Our target is a DUF488 domain-containing protein from Agathobacter rectalis, possibly just one domain of it: MALKEIKTGYFAKTKVYSDNGYRPYSISRITPKGCKCGEIKDLAPSWELLKGYKNGMITSGDYTSKYWQMLSSKDVEILLKEKLITLTPEEKGIVLLCYEKNPEDCHRSILASYCNQKFNMKIEEYDLQKDKNINKDEDKDEYEQIELDL

We start from this 82-residue minibinder: NKNKIRELEIEFFIPDPDNDDYPPEEVDSKKVKVKNKDFKKEAKKIIKKVLKKLKKKYKGLTAFVVIYKDDEPYDFLAFDLN

A model of the two together, with the target as the first chain:
């Protein structure tokens, strides 16, 4: 039986992941409409945590600590392994999705670190460069993060 | 292509802060076509206008905002409604 992988990624590339054998799952409080993906809501930050972080009431370090603490209260290994056992033989693994292009800008990198440290997993961000047979440079400027200070 | 017309869609959600299990209520949405070079500027303009309206009804809560570009998820933001 081949080992199944766990990757992290972002919603805009969901089709790329699924086309390459990775079943997509949202770990965000809001899954985009029309996303062809499952959900693991227990891995999404709480509304209170998101509010505190995005309002500047807590630092990014406090956010990391609190999200890590949230994960420690859950059976994260079981949640992930339950999804892995549902995969077909042709599927290579799952991919855990949130919005931000840079994994360091969202909770998915914290989740990966937690699992790698606690369970000796090898969760890493999907390497889009390795699967690049298309002109990636043409799409490079299309995705620009919006920073709004209202 | 800076002059290519893109479809900008913006969804606005107000969650119940005490209930993570319920999907948040979508309270507004806007969809417009803009030139790619104007995408971020138009998004900021629409968000500011809608948030001003939402502050009247949902003062003290937080609005969560999802942005799509040509039906592709683009960004996820949060704003206080003070």

Let's look at the site. The target offers a largely hydrophobic patch formed by I30, P32, W47, L50 and Y99, with the positively charged R29, K33, K51 and K54 nearby. The binder covers it with three strands and a loop. The target's acidic tail has its own hydrophobic residues, I146, L148 and L150, which meet the binder's helix. Nothing here has been measured: every structure and outcome is a computed prediction. We compare each variant with the parent, the best design so far.

## Variant 1

Y22I, T62E and Y74M together are predicted to be damaging. E62 gains a salt bridge to the target's K51. However, M74 keeps only the target's Y143, giving up I146 and a hydrogen bond to the E144 backbone, and the binder's D80 loses its bond to the target's N55. We can't tell which change is responsible.

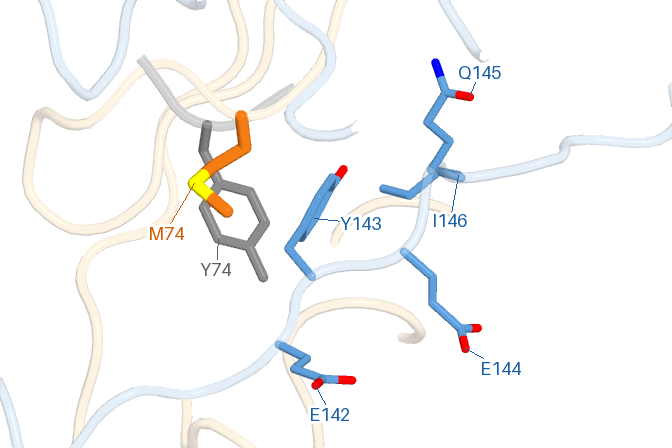
Y74M, with the old side chain in gray, the new in orange, and target residues E142 to I146 in blue. Only one of the repeated predictions is pictured each time, with dashes for its possible hydrogen bonds; some don't hold up in repeat predictions, and the text doesn't count them.

## Variant 2

With D20L, N36R, A43Y and Y68E, the design is predicted to bind worse. The binder's loop residue D20 hydrogen-bonds to the target's R29 and W47. Leucine has no polar side chain to offer, and in a different pose it lies against the target's Y53, Y63 and D105. On strand 3, E68 trades tyrosine's contacts with the target's P32 and K33 for a salt bridge to K33. Losing both anchors may explain the move.

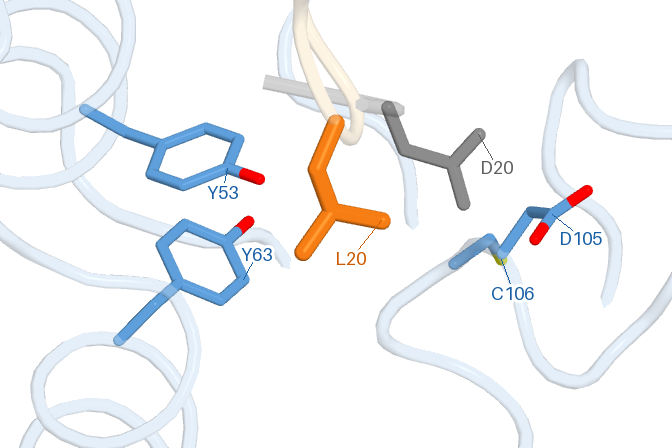
D20L near the target's Y53, Y63 and D105, with the old binder laid onto the new pose.

## Variant 3

Next come L51V, F64K, K69E and E72S, predicted to be severely damaging. The binder can no longer be placed reliably, so we have only the old contacts to go on. Its F64 rests on the target's W47 and L50, and burying a lysine there is plausibly costly, though the other changes may contribute.

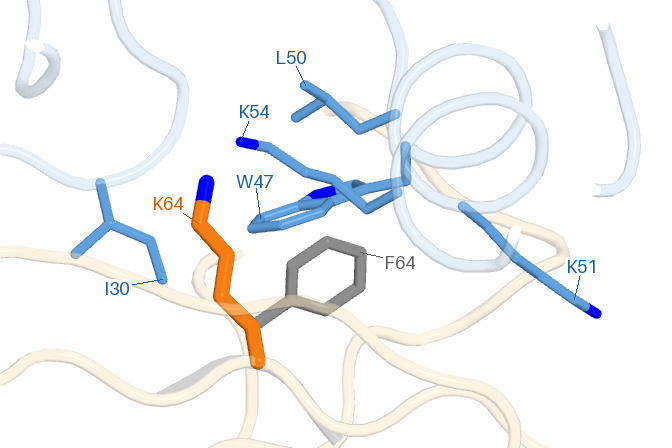
F64K among the target's I30, W47, L50, K51 and K54.

## Variant 4

The variant carrying E11D, F64M and L77A is predicted to bind far worse. D11 keeps the salt bridge to the target's K33 but no longer lies along it. M64 reaches the target's I30 and W47 while losing L50, and A77 gives up faint contacts. Thinner packing may be the cause, although these shifts look modest for so large a drop.

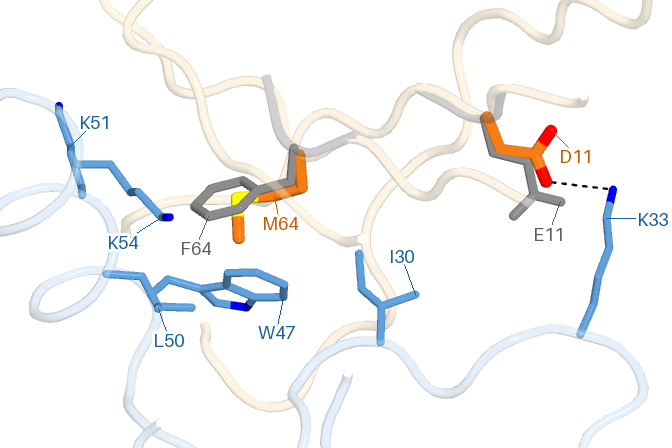
F64M and E11D with the target's I30, K33, W47 and L50.

## Variant 5

D18K, N36Q, K40I and E72I are predicted to be advantageous, and all carry forward into a new parent. Neither K18 nor Q36 makes a lasting contact. On the helix, I40 keeps the target's I146 and adds E144, while I72 on strand 4 sits against the target's A12, as glutamate did. Isoleucine probably suits the nonpolar I146 and A12 better than a charged residue does, but no change is tested alone.

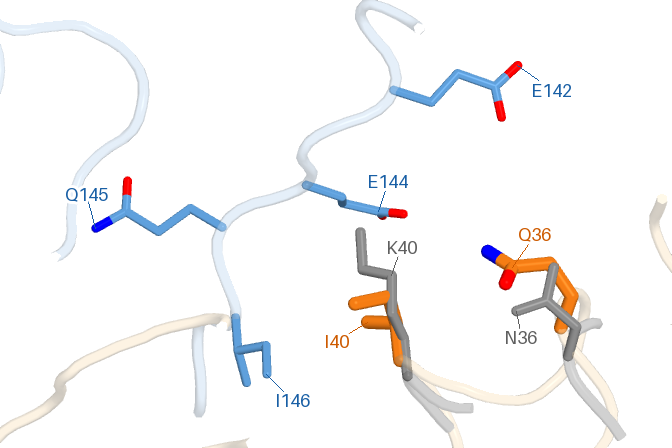
K40I and N36Q beside the target's E142, E144, Q145 and I146.

## Variant 6

On this parent, E9D, I40Y and Y74M are predicted to be tolerated, without a gain, so we leave them behind. D9 preserves the salt bridge to the target's K33. Y40 and M74 both let go of the target's E144 but hold I146 and Y143, respectively. Contact with E144 therefore looks dispensable here.

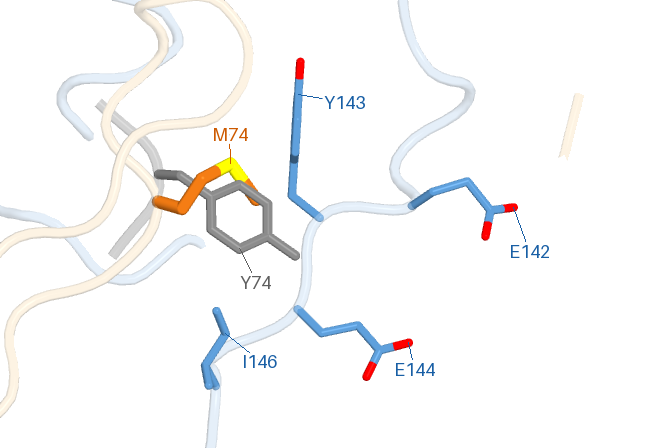
Y74M next to the target's E142, Y143, E144 and I146.

## Variant 7

Now take E11I, D20P, I67F and I72Q: the design is predicted to bind much worse. I11 cannot form a salt bridge with the target's K33, and P20 loses the hydrogen bonds to the target's R29 and W47. F67 and Q72 keep their partners. The pose shifts, and the binder's D21 and E26 pick up R29 and K33, apparently without making good the loss.

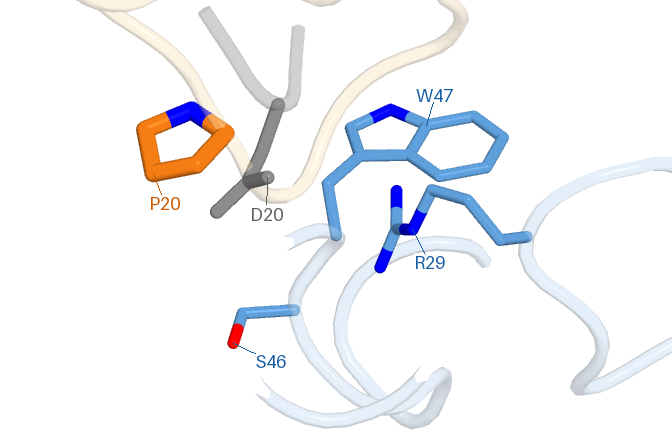
D20P with the target's R29, S46 and W47.

## Variant 8

D16V, I47A, V66L and I72L are predicted to be strongly damaging. On strand 3, V66 touches both I30 and Y99 of the target, whereas the longer leucine keeps only Y99, which suggests a tight fit. L72 merely grazes the target's A12. A47 still meets the target's L148, but with less hydrophobic surface to offer.

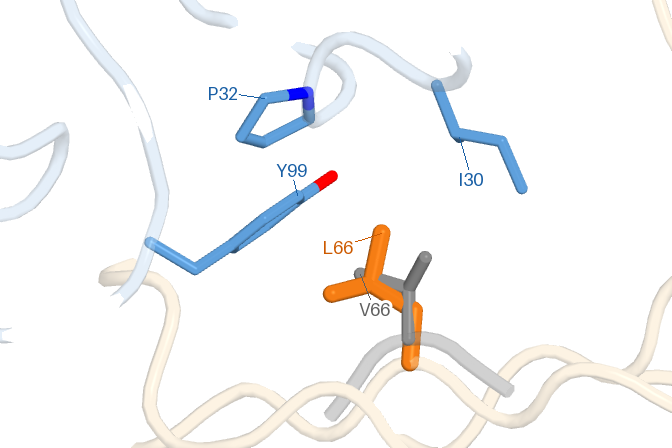
V66L beside the target's I30, P32 and Y99.

## Variant 9

With D20E, Y68D, D75Y and F76V, predicted binding is far worse. E20 retains the loop's hydrogen bonds and adds a salt bridge to the target's R29, and Y75 moves from the target's Y143 to I146. The likelier trouble is the removal of aromatic rings. D68 loses the target's P32 and K33, while V76 keeps the target's Y99 but loses I30, L50 and K54.

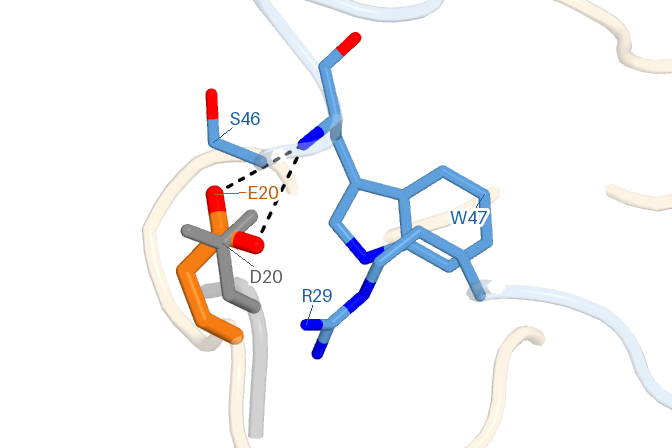
D20E alongside the target's R29, S46 and W47.

## Variant 10

The combination of N1Y, P73L, F76V and D80L is predicted to be highly damaging, and no dependable pose emerges. In the parent, P73 nestles among the target's F11, P32 and Y99, F76 spans the hydrophobic patch, and D80 hydrogen-bonds to the target's N55. All sit on strand 4, so we may be disturbing too much of that strand at once.

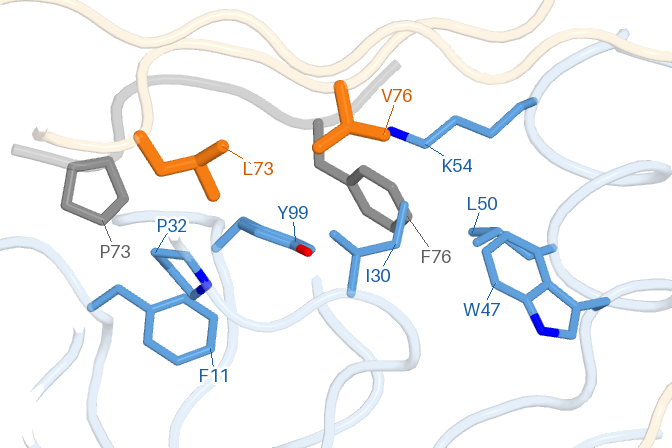
F76V and P73L with target residues including F11, I30, P32, L50 and Y99.

## Variant 11

P17A, Y22S and F76L are predicted to be tolerated, and the parent stays. The loop changes affect only glancing contacts with the target's W47. L76 gives up the target's I30 and L50 but holds Y99 and, through its own backbone, the hydrogen bond to K54. So position 76 seems able to manage without a ring.

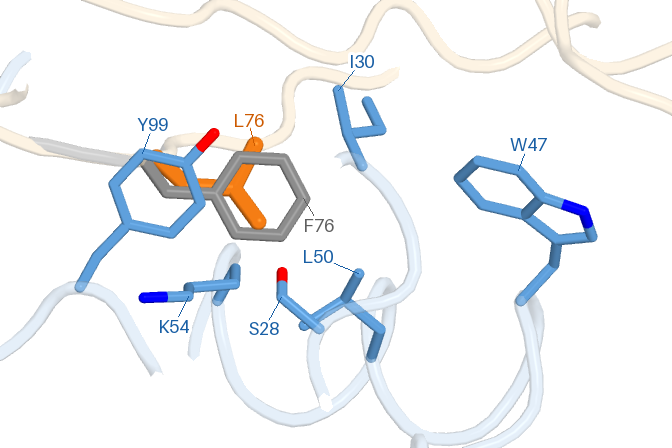
F76L amid the target's I30, L50, K54 and Y99.

## Variant 12

The design with P15V, I40V, I72F and F76L is predicted to bind about as well as the parent, which we keep. V15, V40 and F72 retain their positions' partners, and L76 meets the target's K54 and Y99. The binder's loop gains hydrogen bonds to the target's E48 and W47, while its strand 3 loses contacts with the target's I30 and I146. These effects may cancel.

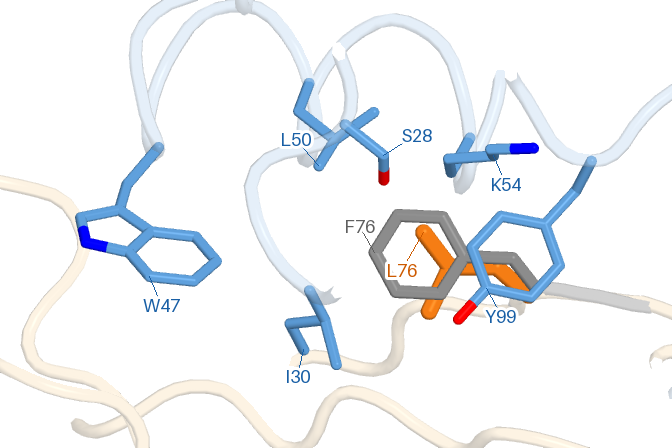
F76L with the target's S28, I30, W47, L50, K54 and Y99.

## Variant 13

For K48Y, V66F and Y68W, the predicted effect is severely damaging, and the binder finds no convincing placement. In the parent, K48 touches the target's L148, while V66 and Y68 fit against the target's I30, P32, K33 and Y99. Larger rings on strand 3 could crowd that surface, though we have no new contacts to confirm it.

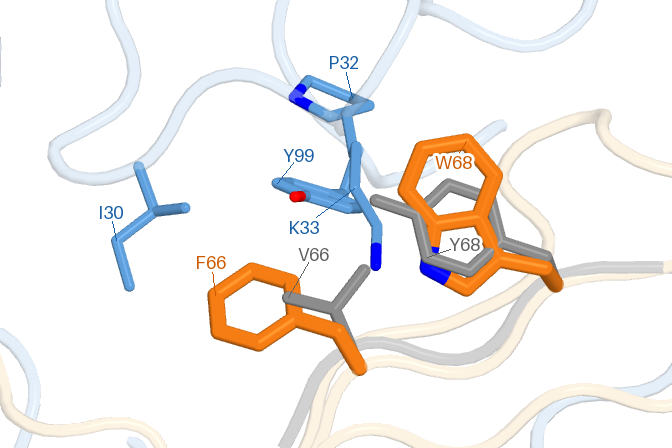
Y68W and V66F near the target's I30, P32, K33 and Y99.

## Variant 14

E11V, I40K, P73H and F79Y give a design predicted to bind far worse, again with no trustworthy pose. V11 cannot pair with the charge of the target's K33, H73 puts a larger, polar ring by the target's F11, P32 and Y99, and Y79 adds a hydroxyl near its L148 and L150. K40 was present in the starting design, so it is unlikely to explain this alone.

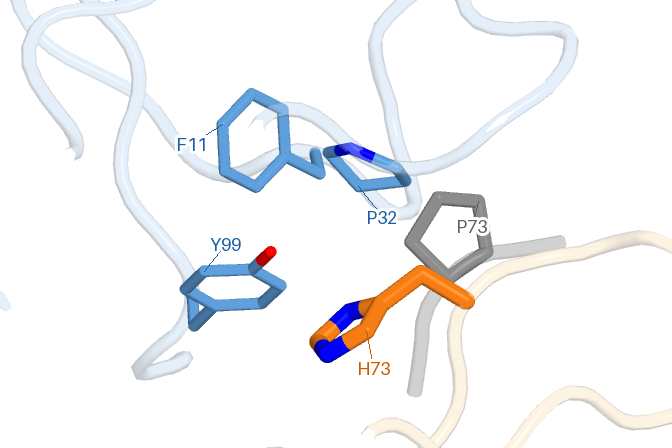
P73H beside the target's F11, P32 and Y99.

## Variant 15

T62I, I72T and F76L are predicted to be damaging. I62 still touches the target's K51, T72 the target's A12, and L76 the target's K54 and Y99. The binder's D75 stops packing against the target's Y143, but the contacts offer no clear explanation.

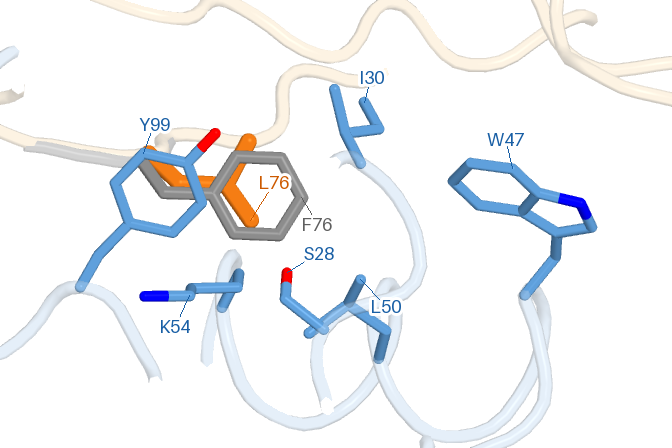
F76L and target residues including I30, L50, K54 and Y99.

## Variant 16

With P15F, Y74W, D75V and A78P, the design is predicted to bind much worse. Each new residue still touches the target, and W74 even widens its contact with the tail. V75, though, loses a hydrogen bond to the target's Y143. Proline lacks a backbone NH, so P78 may also strain strand 4, something the contacts cannot establish.

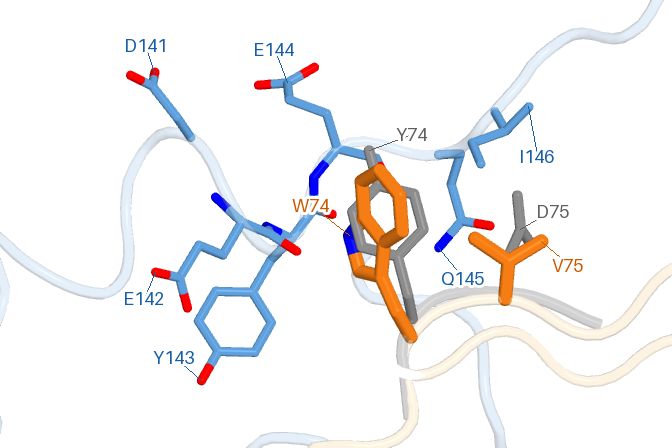
Y74W and D75V along target residues D141 to I146.

## Variant 17

P15V, Y74K and F76L are predicted to be advantageous, and we keep them all. V15 stays on the target's W47, and L76 holds the target's K54 and Y99. The binder's P17 gains a backbone hydrogen bond with the target's E48 and contact with K51. K74 only brushes the target, including D141 and E144, but its charge may suit the acidic tail. Variant 12 shares P15V and F76L without a gain, yet it also differs at positions 40 and 72, so we can't credit lysine alone.

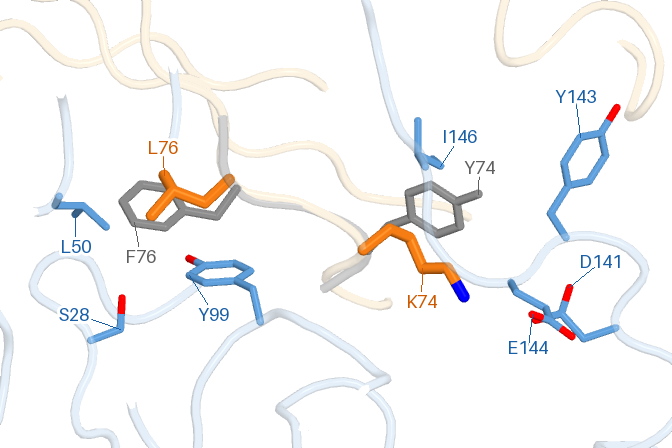
F76L and Y74K with target residues including L50, Y99, D141, Y143 and E144.

## The design and its target

The best design overall is variant 17, carrying P15V, D18K, N36Q, K40I, E72I, Y74K and F76L: NKNKIRELEIEFFIVDPKNDDYPPEEVDSKKVKVKQKDFIKEAKKIIKKVLKKLKKKYKGLTAFVVIYKDDIPKDLLAFDLN

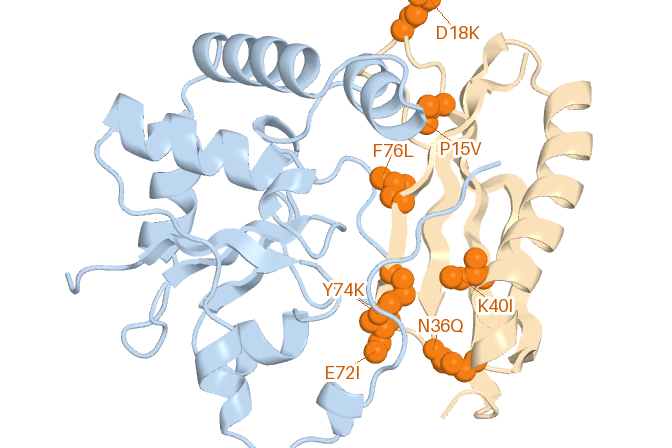
The whole final complex, with the target in pale blue, the binder in pale orange, and side chains that differ from the start as orange spheres.

So what does this target want? Since the changes always come in groups, the answer for any one position is an inference. The predictions favor a closely fitted hydrophobic sheet over the target's central patch: on the binder, aromatic F13, F64 and Y68, compact V66 and P73, proline or valine at 15, and leucine or phenylalanine at 76. They also favor nonpolar side chains at binder positions 40, 47, 67, 77 and 79 to receive the target's I146, L148 and L150, and isoleucine at 72 beside the target's A12.

Around that core, the favored designs keep acids at binder positions 9 and 11 for the target's K33, and D20 to hydrogen-bond with the target's R29 and W47. Binder position 74 is more permissive and needs no ring.

What the predictions discourage in the binder is charge at 64 or 68, extra bulk at 66 or 73, a side chain as small as valine at 76, and nonpolar replacements at 11 or 20.